# Fitting helices against a DUF3299 protein

How does a helix hold on to a surface made mostly of loops? That was the chemical problem posed by this site on a DUF3299 domain-containing protein from Burkholderiales. Its loops are rich in proline and glycine, offering flat rings and exposed backbone, while the neighboring strands supply nonpolar side chains.

The target sequence: MHSPLSPFAPLAARADVVAWSVLTDIKTQIQNRRIVPVYTPAVAALNQKTQRLQGFMVPLGPGEQQRHFLLASVPPTCAFCTPGGPESMVEVRTREPVKYSLNAVVVEGKFHVLQNDPYGLYYRITEAVGVK

The starting design, an 83-residue minibinder: DDDWIDEKEREFSRIVEAMKEFGDDPLFEFFVETYREYSREYKELLRNPDGDEKDIKLIKERIQVILQMMKKYAQYKERRERQ

The two are predicted to dock like this:
């Protein structure tokens, strides 16, 4: 059976980055009236290790140089892109600033698979730097 | 123009209203906080007669991006939580 490609996975089809399909192909459950993630072994294996991610910046500050942003599987400005939840975004905390761009960027840093995050985030990458 | 922010506030309010039926959502509240910070910064820049037009343009772009993210998130919640 030919599996449909996620519109987000061929975002560059790069062998050197974690595919968004790995991050988004997870289950959720209801716990205490909240949706919580049930991570796969593939996702768990990424935890606490250096990973590269490619995606679109959702800036969380007003400046051109960003130290804190979300990396999303689709551009936030794409009106026709399929809406996604926290499985389709990664919070990025950089070691060095990344210049805001409308184009996809690549970041590299320590990847975290989160439990009980106060903002409901599933993924974070810390000490991140931009990769050319 | 100054009417631009009034239209964005109406857009913001519609999204917040749509999200009320889904209860507390900390990630959405994080987006709400981000929008409100940008809105305050925009208004402060406009009140400064020497306000830098580049900064005004940049903060307007930030407001548009966060609102689009909020819209997408609301659509996600509606799909996951309604029958």
């Amino acid at each position: 059976m030919h599996s449909p490609l996620s519109p987000f996975a061929p975002l560059a089809a790069r062998a050197d980055v974690v595919a968004w399909s790995v991050l988004t192909d997870i289950k959720t459950q209801i716990q205490n009236r909240r949706i919580v993630p049930v991570y796969t072994p593939a996702v768990a294996a990424l935890n606490q290790k250096t990973q590269r991610l490619q995606g679109f910046m959702v800036p969380l500050g007003p400046g051109e140089q960003q130290r804190h942003f979300l990396l999303a599987s689709v551009p936030p400005t794409c009106a026709f892109c399929t809406p996604g939840g926290p499985e389709s975004m990664v919070e990025v905390r950089t070691r060095e600033p990344v210049k805001y761009s409308l184009n996809a960027v690549v970041v590299e840093g320590k990847f975290h698979v989160l439990q009980n995050d106060p903002y409901g985030l599933y993924y974070r990458i810390t000490e991140a730097v931009g990769v050319k | 123009d100054d009417d631009w922010i009034d239209e964005k506030e109406r857009e913001f309010s519609r999204i917040v209203e749509a999200m009320k039926e889904f209860g507390d959502d900390p990630l959405f509240e994080f987006f709400v906080e981000t929008y409100r910070e940008y809105s305050r910064e925009y208004k402060e820049l406009l009140r400064n007669p020497d306000g830098d037009e580049k900064d005004i343009k940049l903060i307007k772009e930030r407001i548009q991006v966060i609102l689009q993210m909020m819209k997408k998130y609301a659509q996600y919640k509606e799909r996951r939580e309604r029958q």

Every structure and binding effect here was predicted by evaluating modelled interfaces, and none was measured. The binder met the target with its second and third helices, and each variant was built on the running best, initially the starting design.

## Helix 2 at the patch around target M89

L27E yielded a binder predicted to grip the target far less firmly than the running best. Binder L27, in helix 2, had nestled against target P86, M89 and L121, with a backbone hydrogen bond to target Y119. Glutamate kept most of this but lost M89. Placing a charge in such oily surroundings was probably costly.

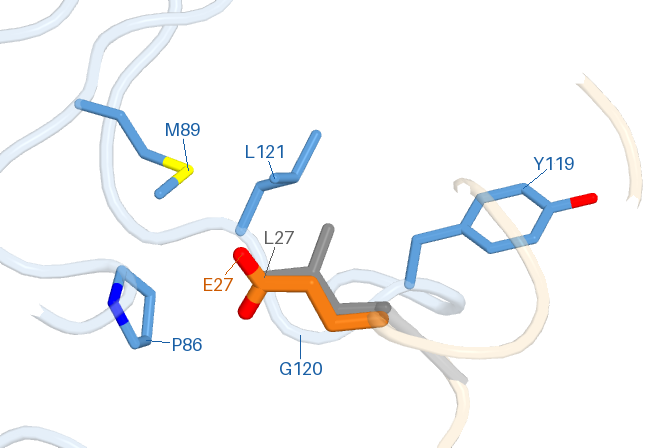
L27E beside target P86, M89, Y119, G120 and L121, with the old side chain gray, the new one orange and the target's residues blue. Each close-up shows one of several predicted models, with close polar atoms joined by dashes; only those that persist from model to model count as bonds in the text.

With L27I, the binder was expected to bind much worse. Isoleucine retained target P86 and the backbone bond to Y119, but exchanged M89 and L121 for G120. Being nonpolar was evidently not enough: isoleucine branches close to the backbone, and that shape seemed unable to reach across the patch.

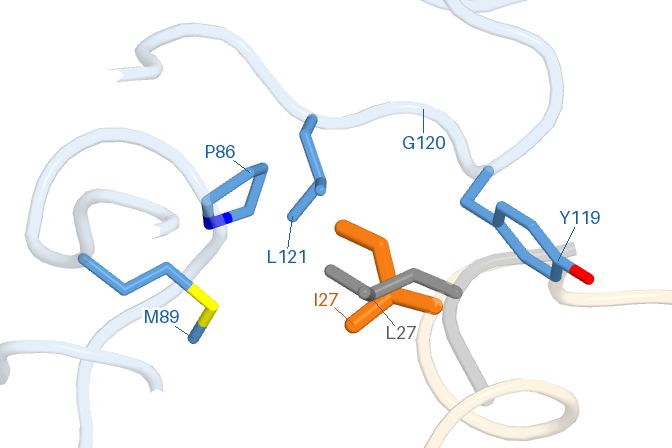
L27I with target P86, M89, Y119, G120 and L121.

## Helix 3 and the neighboring loops

Judged against the running best, the modelled hold of R62G+Q68I+K72T was looser. Binder R62 had lain against target P59, P62 and Y100 and hydrogen-bonded to the backbone of G61 and G63; glycine made no lasting contact. Binder I68 settled onto target P76, while T72 rested on P83, without lysine's bonds to the backbone of C78 and C81. Losing those polar anchors plausibly hurt, though no single change could be blamed.

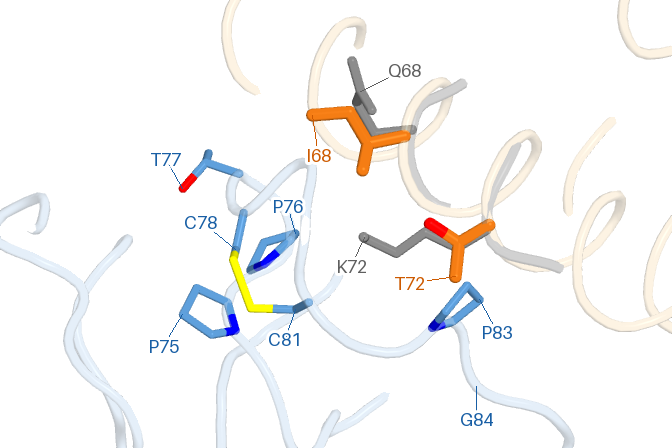
K72T and Q68I near target P76, C78, C81 and P83.

The predicted affinity conferred by E81G roughly equaled that of the running best. Neither residue, near the end of binder helix 3, kept up any contact with the target, so there was apparently little to lose. The change was not kept.

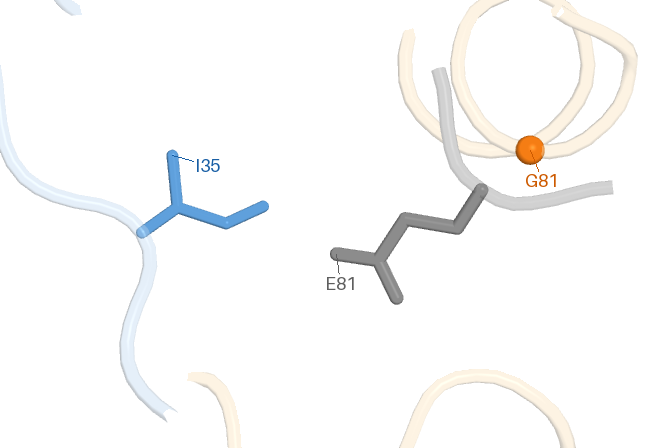
E81G with target I35.

Within the binder, L27H+L58Y+V65A decreased the computed affinity. Binder H27 added a hydrogen bond to the backbone of target Y119 but let go of M89 and L121, echoing the earlier losses there. In helix 3, Y58 traded leucine's packing along target P62, G63 and E64 for a hydrogen bond to E64, and A65 only grazed the target. The new bonds apparently did not repay the lost packing.

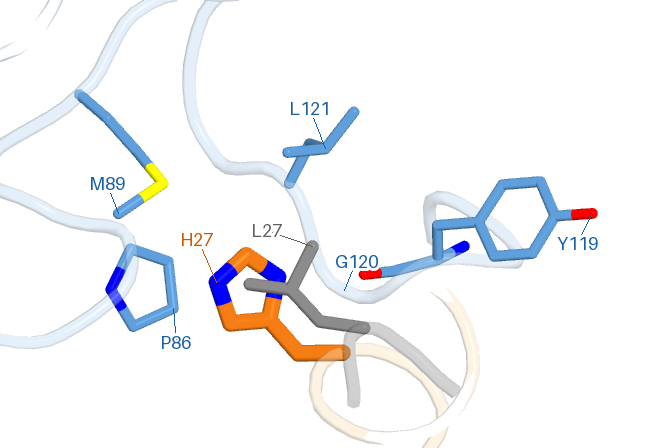
L27H beside target P86, M89, Y119 and L121.

E61N yielded a binder predicted to grip more firmly, and it became the running best. Binder E61, in helix 3, had made no persistent contact, and asparagine merely brushed target Y100. So faint a touch explained little, although removing a negative charge from the rim of the interface may have helped.

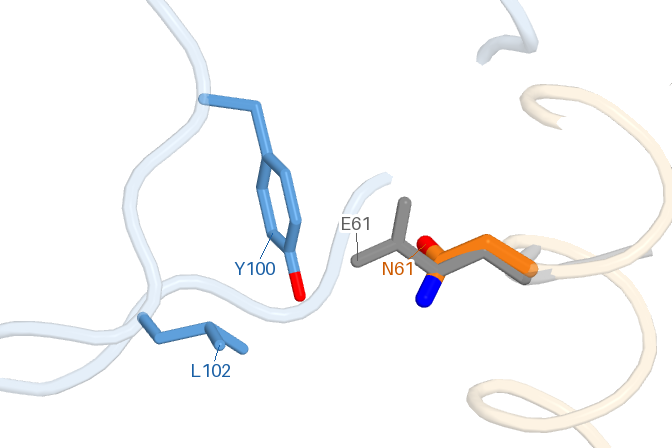
E61N near target Y100 and L102.

With I59A+K72H+R80L, binding was expected to be worse. Binder A59 no longer reached target P62. Binder H72 lay against target P83, giving up lysine's contact with P76 and its bonds to C78 and C81, while L80 kept target I35 but could not reproduce arginine's hydrogen bond to T28. Any of these losses along helix 3 might have mattered.

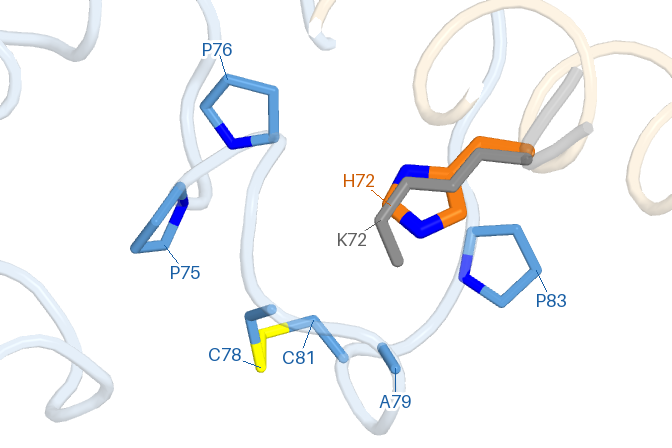
K72H with target P76, C78, C81 and P83.

Judged against the running best, the Q75D variant's predicted hold was neither clearly firmer nor looser. Aspartate leaned on target P83 as glutamine had, suggesting that this spot on helix 3 was undemanding. The running best stayed in place.

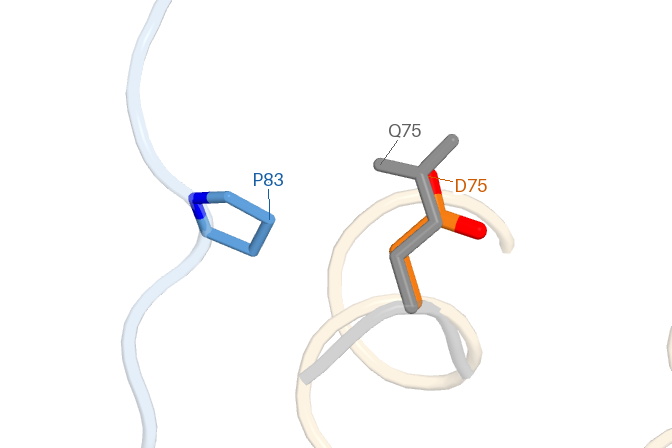
Q75D beside target P83.

## The target's strands and their borders

The modelled affinity conferred by M69I trailed that of the running best. In helix 3, both side chains touched target V58 and P76, though farther off, binder E33 lost its hydrogen bond to target Y119. That bond had also vanished harmlessly with Q75D, so the contacts gave no clear explanation. Isoleucine's rigid branch may simply have fitted less well.

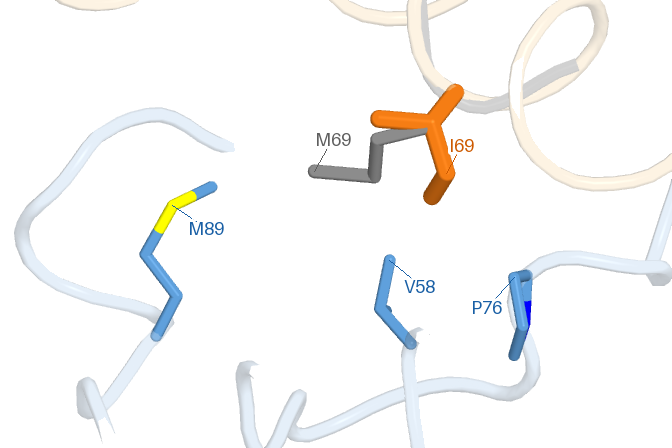
M69I among target V58, P76 and M89.

Within the binder, P26F+E33Y+M69V sharply decreased the predicted affinity. In helix 2, F26 extended proline's contact with target Y119 to R34 and P118, but Y33 lost the hydrogen bond to Y119. Binder V69, branched like isoleucine, kept target V58 and missed P76, and binder L27 slipped off target M89. A broader contact at one edge did not rescue the combination.

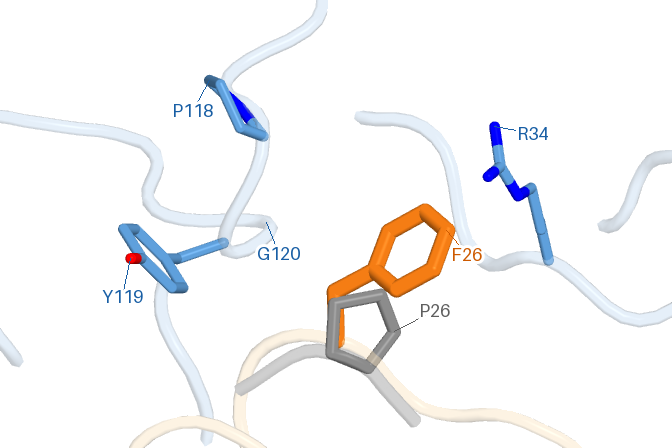
P26F with target R34, P118 and Y119.

F31P yielded a binder expected to grip far less firmly. The ring of binder F31 had covered target L70 and M89, and proline held neither. Binder F30 and Y38 also came away from target L60. Proline lacks the amide hydrogen a helix relies on, so it probably disturbed helix 2 as well as removing the ring.

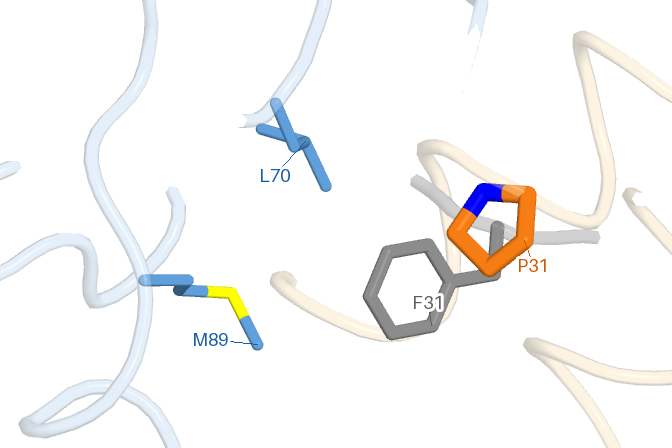
F31P opposite target L70 and M89.

## The loop around target P62

With L27M+Y38L+R62Q, the binder was predicted to bind better, and all three changes joined E61N in the running best. Binder M27 preserved the packing against target P86, M89 and L121, without the backbone bond to Y119. In helix 2, L38 still lay along target G61 and P62 but surrendered tyrosine's hydrogen bonds and its contact with L60. Binder Q62 retained target P59, P62, Y100 and the bond to G63, while letting go of G61.

Nearby, binder E37 reached target P62, L58 reached target Y100, and N61 formed a hydrogen bond to that tyrosine. Smaller side chains may have let the helices settle around the loop, but the gain belonged to the combination.

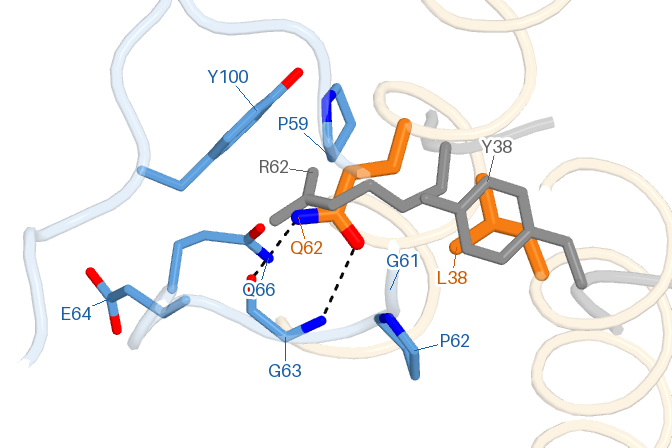
R62Q and Y38L around target P59, G61, P62, G63 and Y100.

Judged against the running best, the computed hold of L38H+V65A+M69N was about the same. Binder H38 kept leucine's contacts and added a hydrogen bond to the backbone of target G61. Binder A65 retained only target P76, losing V58 and P59, and N69 kept V58 without M89. Gains may have offset losses, and position 69 could evidently do without methionine in this setting. The changes were set aside.

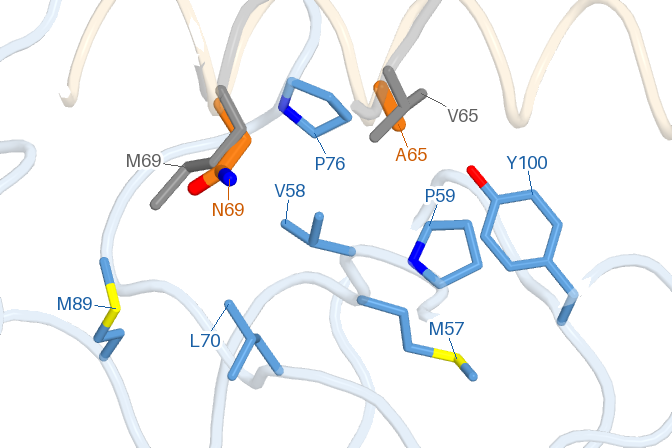
V65A and M69N with target V58, P59, P76 and M89.

The predicted affinity conferred by E37K+E78I+R79L was level with that of the running best. Binder K37 stayed against target P62 and gained a bond to the backbone of L60. Late in helix 3, position 78 remained out of contact, and L79 lost arginine's bond to the backbone of target P83. The trade may have canceled out, and it was not adopted.

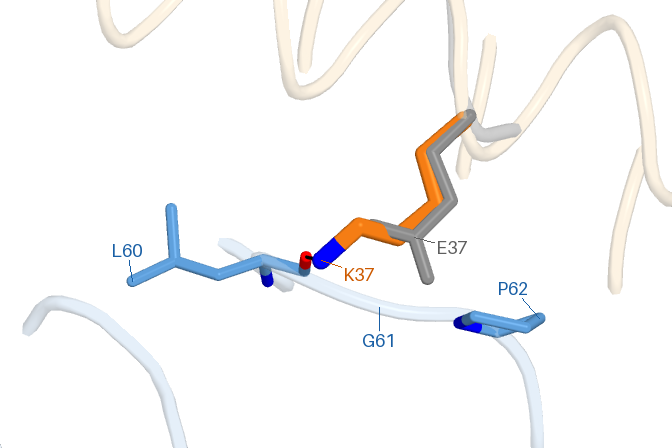
E37K beside target L60, G61 and P62.

Within the binder, V65A alone left the modelled affinity essentially unaltered. Alanine gave up target V58 but still met P59 and P76, so a methyl group seemed sufficient between those rings. Binder N61 lost its bond to target Y100 without evident penalty. Valine stayed in the running best.

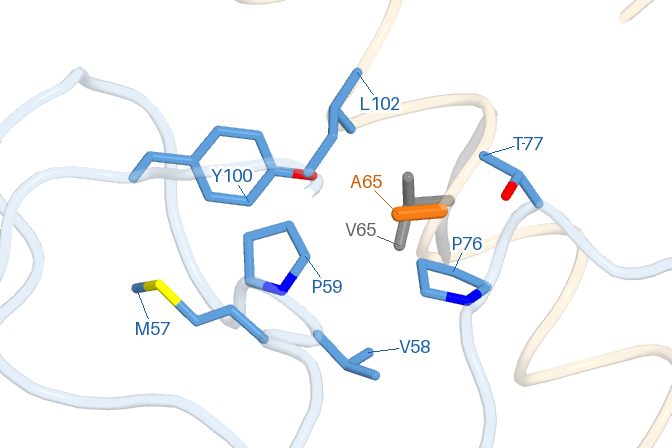
V65A among target V58, P59 and P76.

## Along the flanks of the site

P26E+T34E+K72W yielded a binder predicted to grip less firmly. Binder E26 kept target Y119 and formed a salt bridge with target R34, while binder E34 took over threonine's place against the nonpolar target L60. Binder W72 spread across target V74, P76 and P83 but lacked lysine's bonds to C78 and C81. Those bonds had gone with threonine and histidine too, making them a recurring suspect, although always amid other changes.

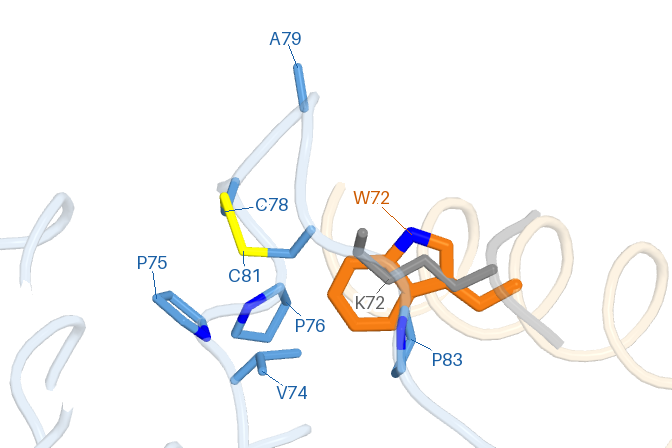
K72W with target V74, P76, C78, C81 and P83.

With M27F, the binder was expected to bind about equally well. Phenylalanine covered target P86, M89 and L121 and restored the backbone bond to Y119, while binder K72 and R79 lost bonds to target C81 and P83. The patch apparently had room for a ring that reached all the way across it. Methionine was retained.

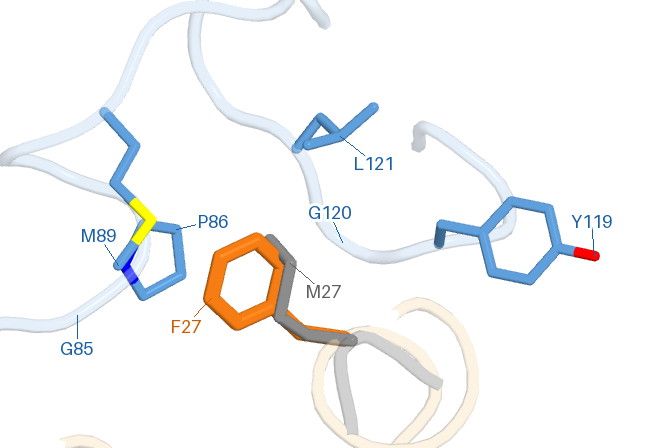
M27F against target P86, M89, Y119 and L121.

Judged against the running best, the predicted hold of M27K+L58M+Q68E was looser. Binder K27 kept methionine's contacts and added bonds to the backbone of target Y119 and G120. Binder M58 matched leucine's contacts, and E68 met target T77, where glutamine had only skimmed P76. Binder K72 lost its bond to target C81, but otherwise the contacts hardly explained the decline. Burying lysine's charge in the nonpolar patch was one possible cost.

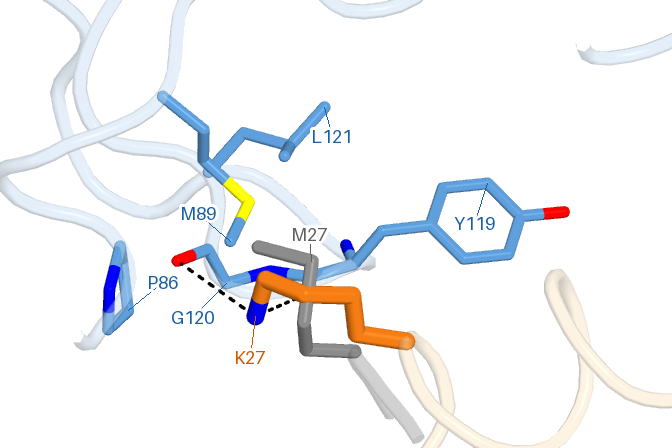
M27K with target P86, M89, Y119, G120 and L121.

The computed affinity conferred by L38Y+L58R+I66H fell far below that of the running best. Binder Y38 regained a bond to the backbone of target P59, R58 kept leucine's contacts with target G63, E64 and Y100, and H66, like isoleucine, scarcely reached the target. However, binder Q62 pulled away from target P59 and P62, and V65 from P59. The bulkier residues may together have pried helix 3 from the loop.

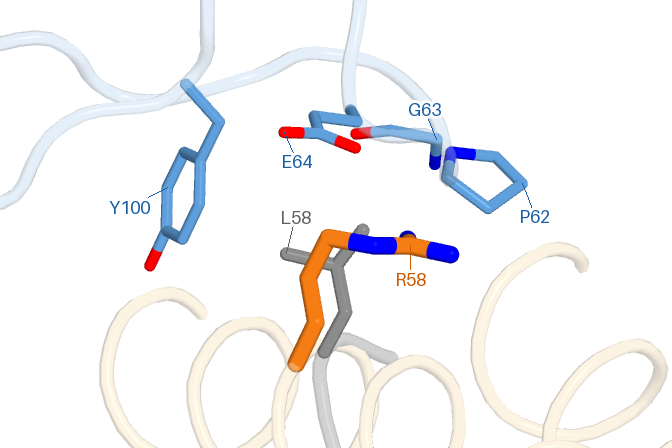
L58R near target P62, G63, E64 and Y100.

## What this target wants

The best design overall carried L27M+Y38L+E61N+R62Q. It was predicted to bind far better than the starting design, with a confidently modelled interface.

Its sequence: DDDWIDEKEREFSRIVEAMKEFGDDPMFEFFVETYRELSREYKELLRNPDGDEKDIKLIKNQIQVILQMMKKYAQYKERRERQ

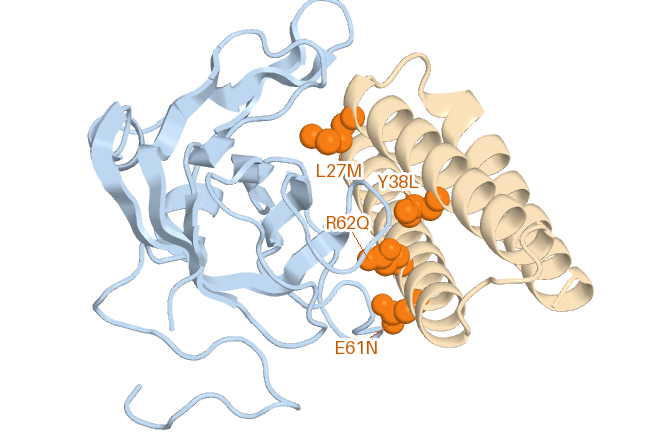
The final complex, with the target pale blue, the binder pale orange and the side chains that differ from the start as orange spheres.

On binder helix 2, the predictions favored a nonpolar residue at position 27 that spanned target P86, M89 and L121, as leucine, methionine and phenylalanine did. They also favored keeping binder F31 against target L70, with F30 and T34 beside it on target L60.

Around target P62, the preferred binder arrangement combined L38 and L58 for packing, neutral N61 near target Y100, and Q62 bonded to the backbone of target G63. Of these, only N61 was shown to help the predicted binding on its own. Farther along helix 3, the predictions favored M69 against target V58 and K72 reaching the backbone of C78 and C81, though lysine was never replaced alone. Binder positions 65, 75 and 81 tolerated the smaller residues tried.

The predictions argued against charged or polar residues or isoleucine at binder position 27, proline at 31, and branching next to the backbone at 69. More tentatively, they disfavored emptying position 62 or crowding the target's P62 loop. New hydrogen bonds and a salt bridge appeared even in variants predicted to bind less well, so the computed preference seemed to be for a close nonpolar fit first, with polar contacts placed where they did not disturb it.